Q: The target is a Roadblock/LC7 family protein from bacteria.

Target sequence: MQELSSLMTLSGAIAAFQFTDQGELLSHQIAPGAEMDEIALDMLSHVCVANISLASMQARGWEGLTGMNGFYPIEGFTLIGMDWTAVVNGHRGVVLRNDKGDIEAAYAALAG

Starting binder sequence: MELFKVQIRFANEEVDKYSIEELEEVVDTLEKIAEKAGVNVLIRPFYSEDGKIIIEITVFPKDN

Co-folded model of the target and the binder:
């Protein structure tokens, strides 16, 4: 819980969450008044596991097809929607408002 | 018009030394796969402010 609390201090933070290898939501925090709920975070967690798998397979495929090295493993990924952005590293993520979020700061916080 | 974007970052520092021109091979591969799958995407490699390579995939509706 303490690690999620630090993520919630990020500018524009709407939610912070942690999930399993199977995409099940393990823990979360949601900002007061945010248009985000536990059901949405659970769905997002499943999407995150799917994206981790696809991006990792693509990264290995790119190495094989091009002969270039270093794409695998990925560090993480960012999903940018119309109003919010989810930044994910490993099995943790943070949802930020697009008008206030700093993606670079989010990756730095998630690396800690 | 766009639905969403996905940006992929890589753990290995050696990726960050590739030029955008070298990354076009990755872009070409992804675009061919997307075309065959009927998915309307734009794929753009670029450097972040801190010098990391990002592969960005923008997904659009299929009405074009």
């Amino acid at each position: 819980m303490q690690e999620l609390s630090s993520l919630m201090t990020l500018s524009g933070a709407i939610a912070a969450f942690q999930f399993t290898d199977q995409g099940e939501l393990l823990s979360h925090q949601i900002a007061p008044g945010a248009e985000m709920d536990e059901i949405a975070l659970d769905m997002l967690s499943h999407v995150c596991v799917a994206n981790i798998s696809l991006a990792s397979m693509q990264a290995r495929g790119w190495e094989g097809l091009t002969g270039m090295n270093g794409f695998y493993p990925i560090e993480g990924f960012t999903l940018i929607g119309m109003d919010w952005t989810a930044v994910v590293n490993g099995h943790r993520g943070v949802v930020l408002r697009n008008d206030k979020g700093d993606i670079e700061a989010a990756y730095a916080a998630l690396a800690g | 018009m766009e639905l969403f974007k996905v940006q992929i970052r890589f753990a290995n520092e050696e990726v960050d030394k590739y030029s955008i021109e070298e990354l076009e091979e990755v872009v070409d591969t992804l675009e061919k796969i997307a075309e065959k799958a009927g998915v309307n995407v734009l794929i753009r490699p670029f450097y972040s402010e801190d010098g990391k390579i990002i592969i960005e995939i923008t997904v659009f509706p299929k009405d074009n």

A: All structures and binding outcomes here are computed, not measured.

Q: Binder Arg9, in strand 1, pairs its backbone with target Glu75 and Gly76, forms salt bridges with Glu75 and Glu104, and touches Tyr107. True or false: p.Arg9Tyr is predicted to favor binding over the starting design.

A: True, and this variant becomes the reference, the best design so far. Tyr9 keeps the backbone pairing and lies against target Gly76 and Tyr107, while binder Gln7 gains hydrogen bonds to target Thr78. Aromatic packing may suit this spot better than salt bridges do.

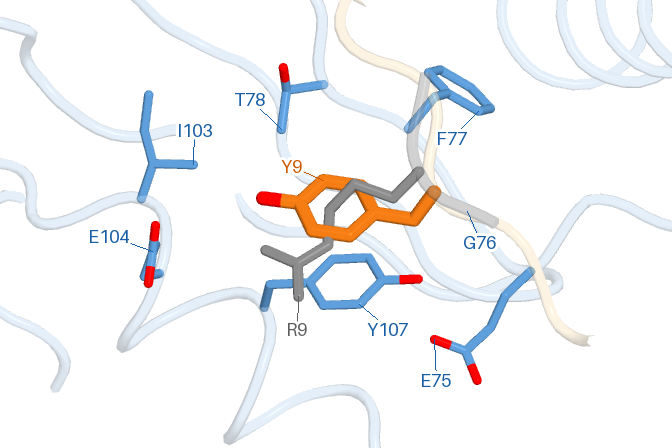
Binder p.Arg9Tyr near target Glu75, Gly76 and Tyr107, with the old side chain gray, the new one orange and target residues blue. Only one of the repeated predictions is pictured each time, with dashes for its possible hydrogen bonds; a bond that most other predictions lack is treated as absent in the text.

Q: Binder Asn12, in a loop, touches target Gly70. Would p.Asn12Asp be worth keeping?

A: Not especially; predicted binding barely changes. Asp12 meets the same glycine, and its charge apparently finds no partner.

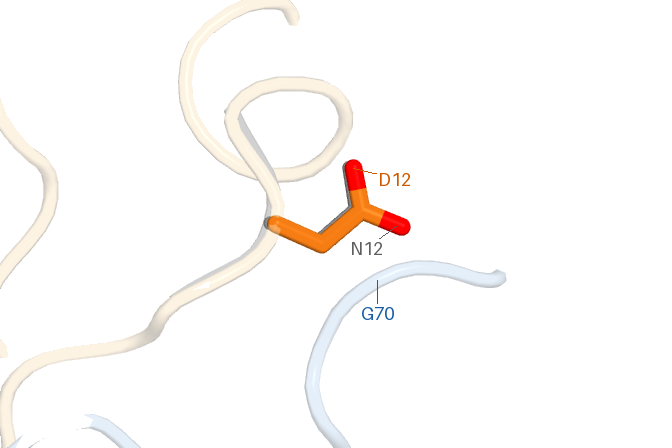
Binder p.Asn12Asp beside target Gly70.

Q: Binder loop residue Glu49 touches target Glu104 and makes a backbone hydrogen bond with it, despite their like charges. Does p.Glu49Lys gain or lose affinity?

A: Neither; predicted affinity is conserved, and the reference stays. Lys49 keeps those contacts, so removing the repulsion seems to matter little here.

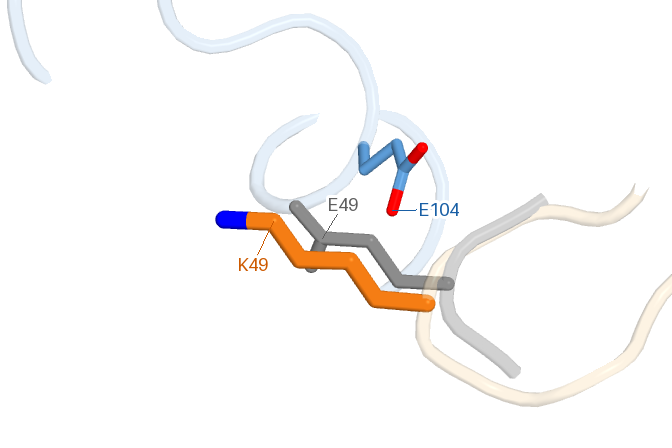
Binder p.Glu49Lys beside target Glu104.

Q: Binder Tyr9 rests on target Gly76 and Tyr107, and binder Asn12 on target Gly70. Can p.Tyr9Arg + p.Asn12Asp out-bind the reference?

A: No, it is predicted to fall short. Arg9 regains a salt bridge to target Glu104, but binder Gln7 loses its added hydrogen bonds. Since Asp12 alone is neutral, losing the tyrosine is the likely cause.

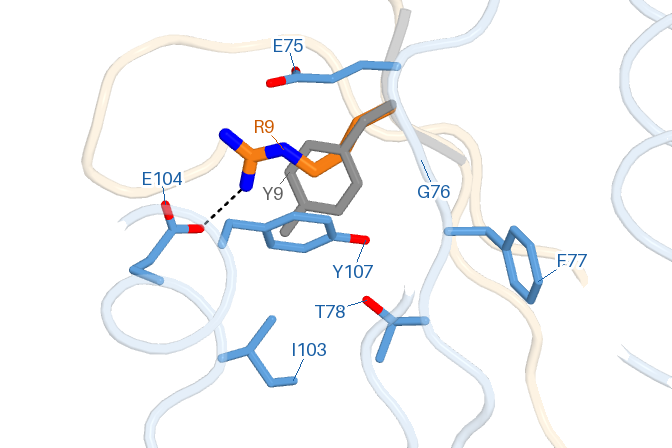
Binder p.Tyr9Arg near target Glu75, Glu104 and Tyr107.

Q: Binder Leu30, in helix 2, leans on target Trp62, and binder Ile57, in strand 3, grazes target Gln58. True or false: p.Leu30Asp + p.Ile57His would favor binding.

A: True in the model, and both mutations enter the reference. Asp30 hydrogen-bonds to target Gln58 and Trp62, and His57 to Gln58. Polar partners probably suit that amide and indole NH, though neither mutation can be credited alone.

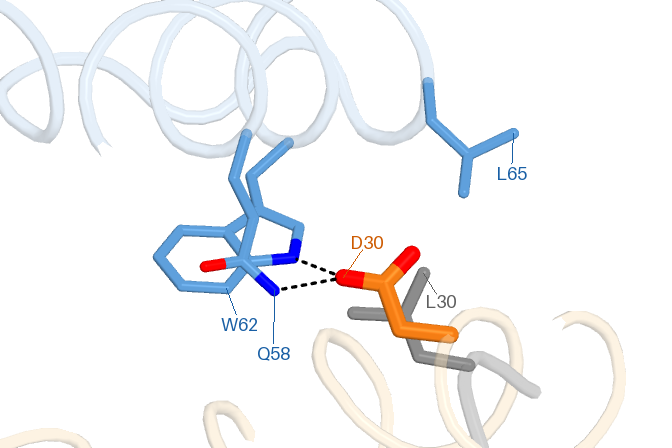
Binder p.Leu30Asp near target Gln58, Trp62 and Leu65.

Q: Binder Asp30 makes those hydrogen bonds, and binder Ile55, in strand 3, contacts target Trp62. Would p.Asp30Phe + p.Ile55Thr be worth adopting?

A: No, predicted binding declines. Both new residues touch target Trp62, but the aspartate's hydrogen bonds vanish and binder Phe10 loses contact with that ring. Lost polar bonding or thinner hydrophobic packing could be responsible.

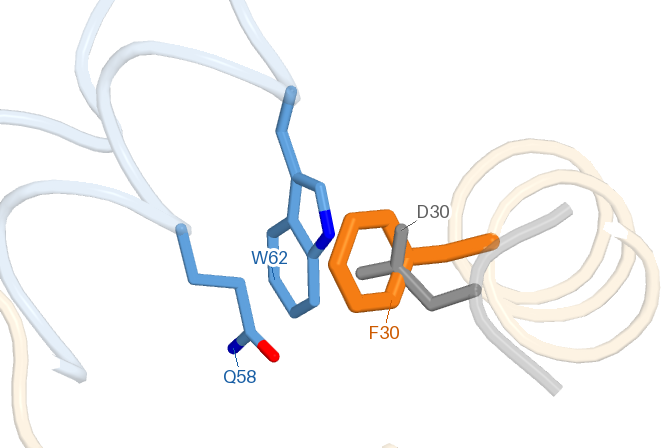
Binder p.Asp30Phe near target Gln58 and Trp62.

Q: Binder Asn12 still touches target Gly70. Against the present reference, does p.Asn12Asp gain or lose affinity?

A: Neither; computed affinity holds, and Asn12 stays. The similarly sized aspartate again preserves the contact.

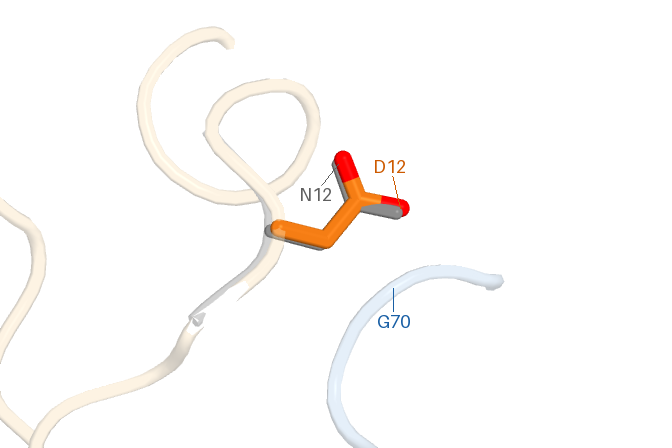
Binder p.Asn12Asp next to target Gly70.

Q: Binder Glu49 sits against target Glu104, and binder Ile55 against target Trp62. Can p.Glu49Lys + p.Ile55Val out-bind the reference?

A: No, it falls short in the prediction. Both positions keep their partners, so the contacts offer no clear explanation. With Lys49 neutral earlier, the smaller valine is the suspect, though it is not tested alone.

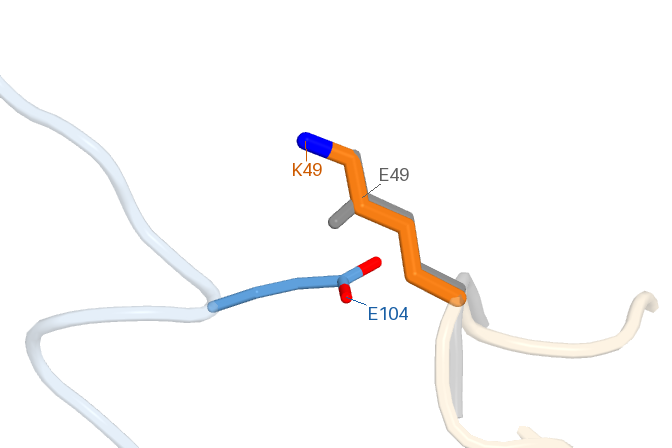
Binder p.Glu49Lys next to target Glu104.

Q: Binder Phe10, in strand 1, nestles among target Trp62, Phe71 and Ile74. True or false: p.Phe10Tyr would favor binding.

A: False; predicted binding is essentially unaffected, and Phe10 stays. Tyr10 keeps target Phe71 and Ile74 but loses Trp62, which binder Val27 now touches, perhaps in compensation.

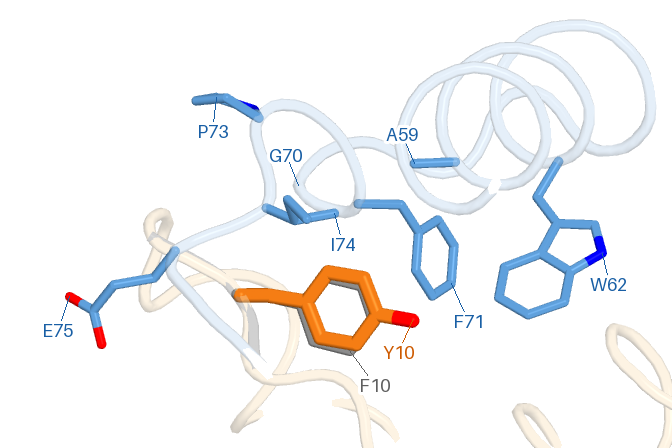
Binder p.Phe10Tyr among target Trp62, Phe71 and Ile74.

Q: Binder Glu49 retains its backbone hydrogen bond with target Glu104. Would p.Glu49Trp be worth keeping?

A: Not especially; modelled binding hardly moves. Trp49 lies against target Glu104 and Tyr107 but gives up the hydrogen bond, possibly an even trade.

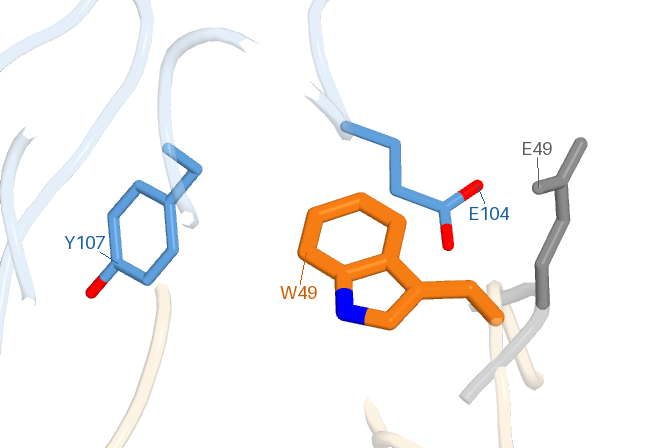
Binder p.Glu49Trp near target Glu104 and Tyr107.

Q: Binder Glu14, in helix 1, contacts target Asn69, while binder Glu49 adjoins target Glu104. Does p.Glu14Gln + p.Glu49Lys gain or lose affinity?

A: It gains predicted affinity and becomes the reference. Gln14 only brushes target Asn69, and Lys49 adds a salt bridge to target Asp102. A positive charge plausibly suits this acidic patch, but earlier Lys49 variants lack both the bridge and the gain, so credit belongs to the pair.

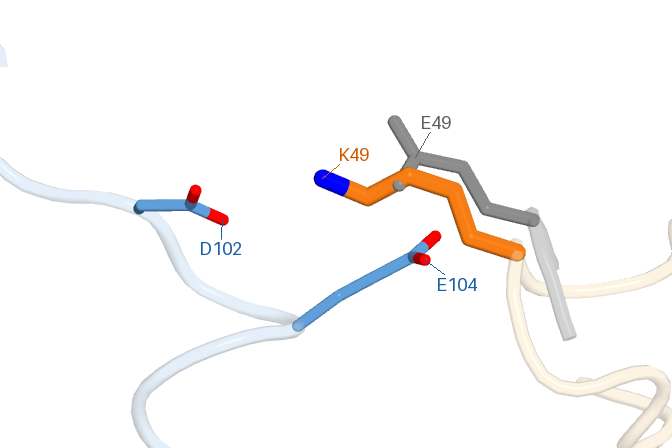
Binder p.Glu49Lys near target Asp102 and Glu104.

Q: In binder helix 2, Glu25 touches target Thr66 and Thr29 touches target Leu65. True or false: p.Glu25Lys + p.Thr29Gly would favor binding.

A: False; it is expected to disfavor binding. Neither new residue holds a stable contact with the target, and binder Lys49 and Lys52 lose their salt bridges. Glycine may also loosen the helix, but the mutations' effects cannot be separated.

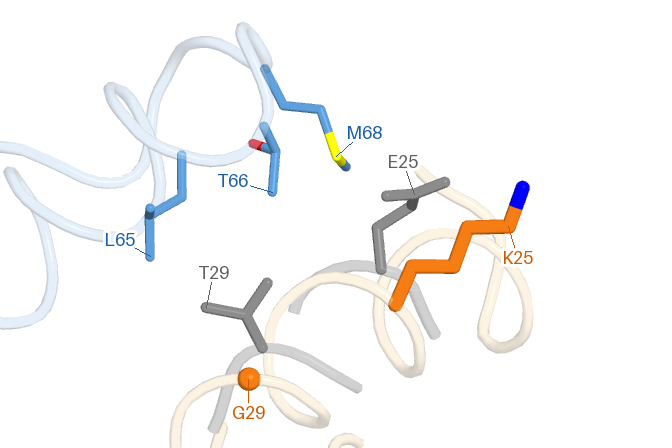
Binder p.Glu25Lys + p.Thr29Gly near target Leu65, Thr66 and Met68.

Q: Binder Val26, also in helix 2, fits against target Trp62 and Phe71. Would p.Val26Tyr be worth adopting?

A: No, predicted binding declines sharply. Tyr26 touches the same rings, while binder Lys49 loses its salt bridge. The contacts hardly explain so large a drop; tyrosine may be too bulky here.

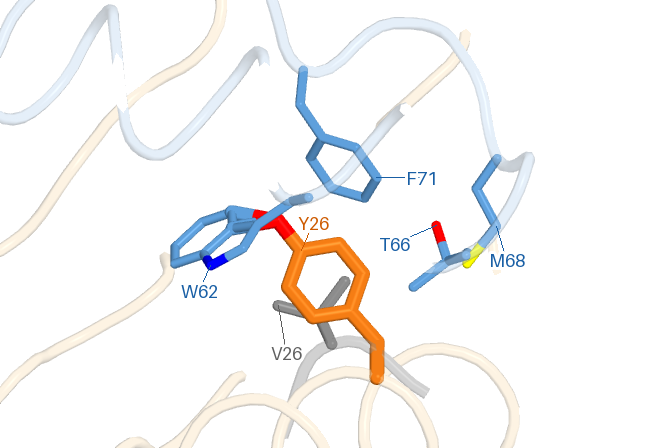
Binder p.Val26Tyr near target Trp62 and Phe71.

Q: Binder Phe10 contacts target Trp62, Phe71 and Ile74, and binder Gln14 skims target Asn69. Does p.Phe10His + p.Gln14Ser gain or lose affinity?

A: It loses a great deal of predicted affinity. His10 retains only target Phe71, and Ser14 stays marginal. A smaller, polar ring probably serves this hydrophobic patch poorly, although the serine may contribute.

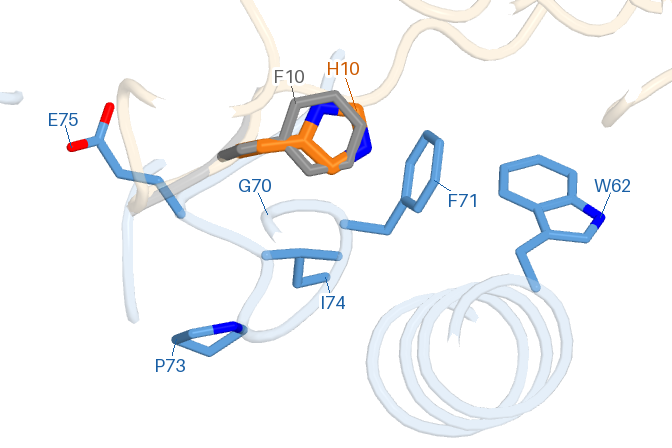
Binder p.Phe10His among target Trp62, Phe71 and Ile74.

Q: Binder Tyr9 pairs with the backbone of target Glu75 and Gly76, and binder loop residue Ala11 with that of target Pro73. Can p.Tyr9Phe + p.Ala11Trp out-bind the reference?

A: No, it is predicted to fall far short. The model cannot place this binder reliably, so its contacts are unknown. Tryptophan might crowd the paired backbones, but the missing tyrosine hydroxyl could also matter.

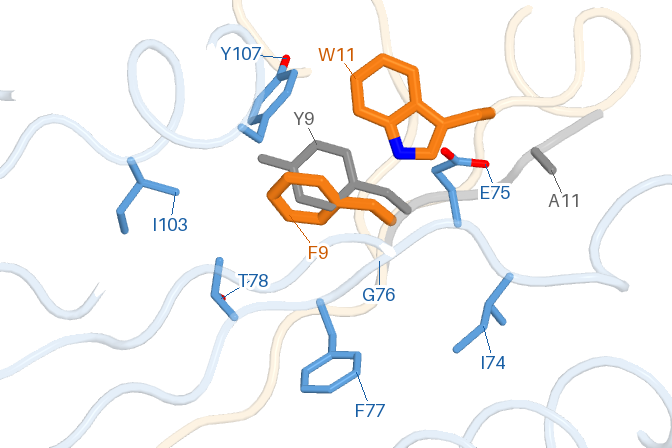
Binder p.Tyr9Phe + p.Ala11Trp with target Glu75, Gly76 and Tyr107.

Q: Binder Asn12 meets target Gly70, and binder Val26 meets target Trp62 and Phe71. True or false: p.Asn12Asp + p.Val26Ala would favor binding.

A: False; it strongly disfavors modelled binding. Asp12 keeps its contact, but Ala26 no longer reaches target Trp62. Given Asp12's earlier neutrality, position 26 seems sensitive to size, with alanine too small and tyrosine too large.

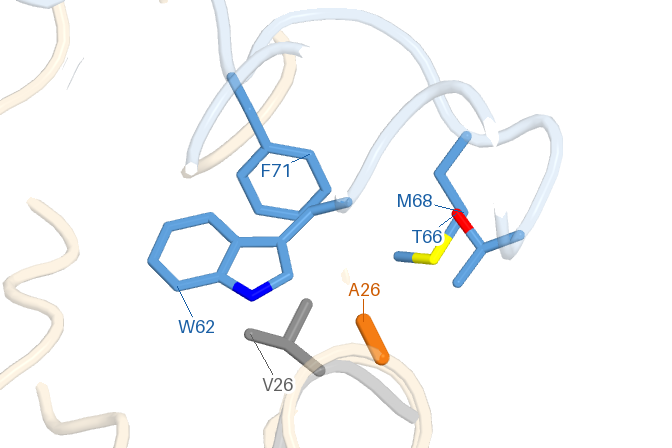
Binder p.Val26Ala near target Trp62 and Phe71.

Q: Binder Val15, in helix 1, covers target Gly70 and Phe71. Would p.Val15Ser be worth keeping?

A: No, computed binding drops steeply. Ser15 keeps target Phe71 but loses Gly70, and binder Lys49 loses its salt bridge. A small polar side chain is probably poor cover for the aromatic ring.

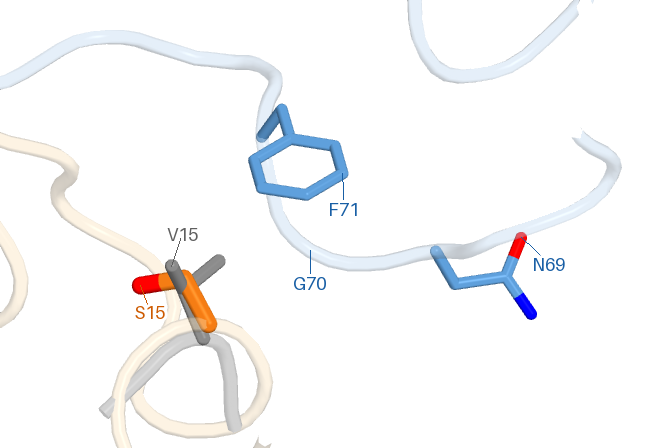
Binder p.Val15Ser near target Asn69, Gly70 and Phe71.

Q: Binder Lys5, in strand 1, rests on target Ile80 and pairs with its backbone. Does p.Lys5Glu gain or lose affinity?

A: It loses predicted affinity by a wide margin. Glu5 keeps the same contacts, so they do not explain the loss. Reversing the charge may be unfavorable between two already acidic proteins.

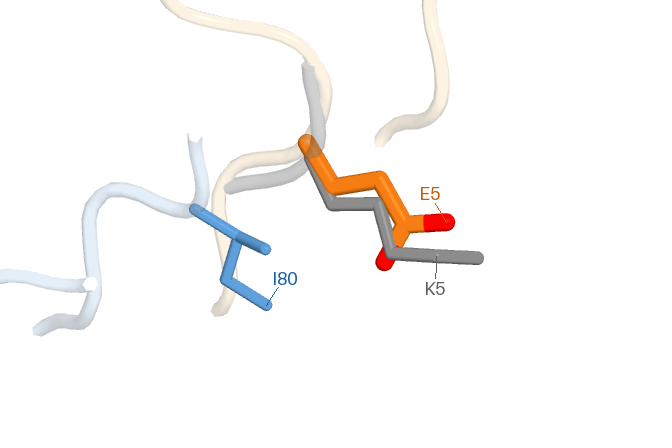
Binder p.Lys5Glu beside target Ile80.

Q: Which design is best overall?

A: The one carrying p.Arg9Tyr + p.Glu14Gln + p.Leu30Asp + p.Glu49Lys + p.Ile57His. It is predicted to bind far better than the starting design, with a confidently modelled interface.

Final binder sequence: MELFKVQIYFANEQVDKYSIEELEEVVDTDEKIAEKAGVNVLIRPFYSKDGKIIIEHTVFPKDN

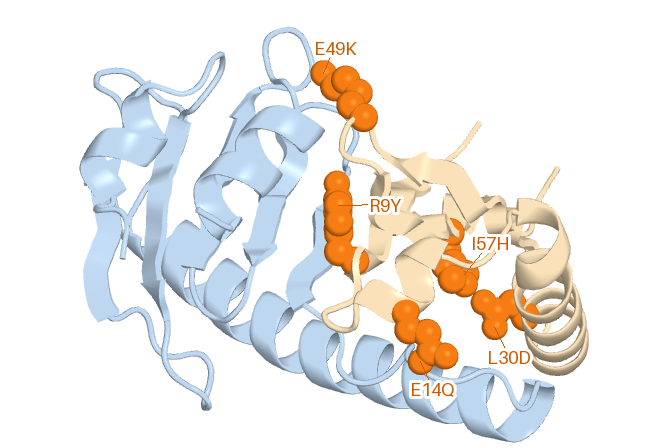
The final complex, with the target pale blue, the binder pale orange and side chains that differ from the start as orange spheres.

Q: What does this target want from a binder?

A: The predictions favor a strand and adjoining loop whose residues 5, 7, 9 and 11 pair with the target backbone between Pro73 and Ile80, with tyrosine preferred to arginine at 9. The hydrophobic patch of target Trp62, Phe71 and Ile74 is best served by phenylalanine or tyrosine at binder position 10, valines at 15 and 26, and probably isoleucine at 55.

Around that patch, they favor the binder's polar Asp30 and His57 together near target Gln58 and Trp62, although the bonds to Gln58 come and go between models. They also favor binder Lys49 near target Asp102 when combined with binder Gln14, while binder position 12 accepts asparagine or aspartate.

They argue against much larger or smaller side chains at binder position 26, serine at 15 and glutamate at 5. Histidine at 10, tryptophan at 11, glycine at 29 and phenylalanine at 30 also look risky, though each appears only alongside another mutation.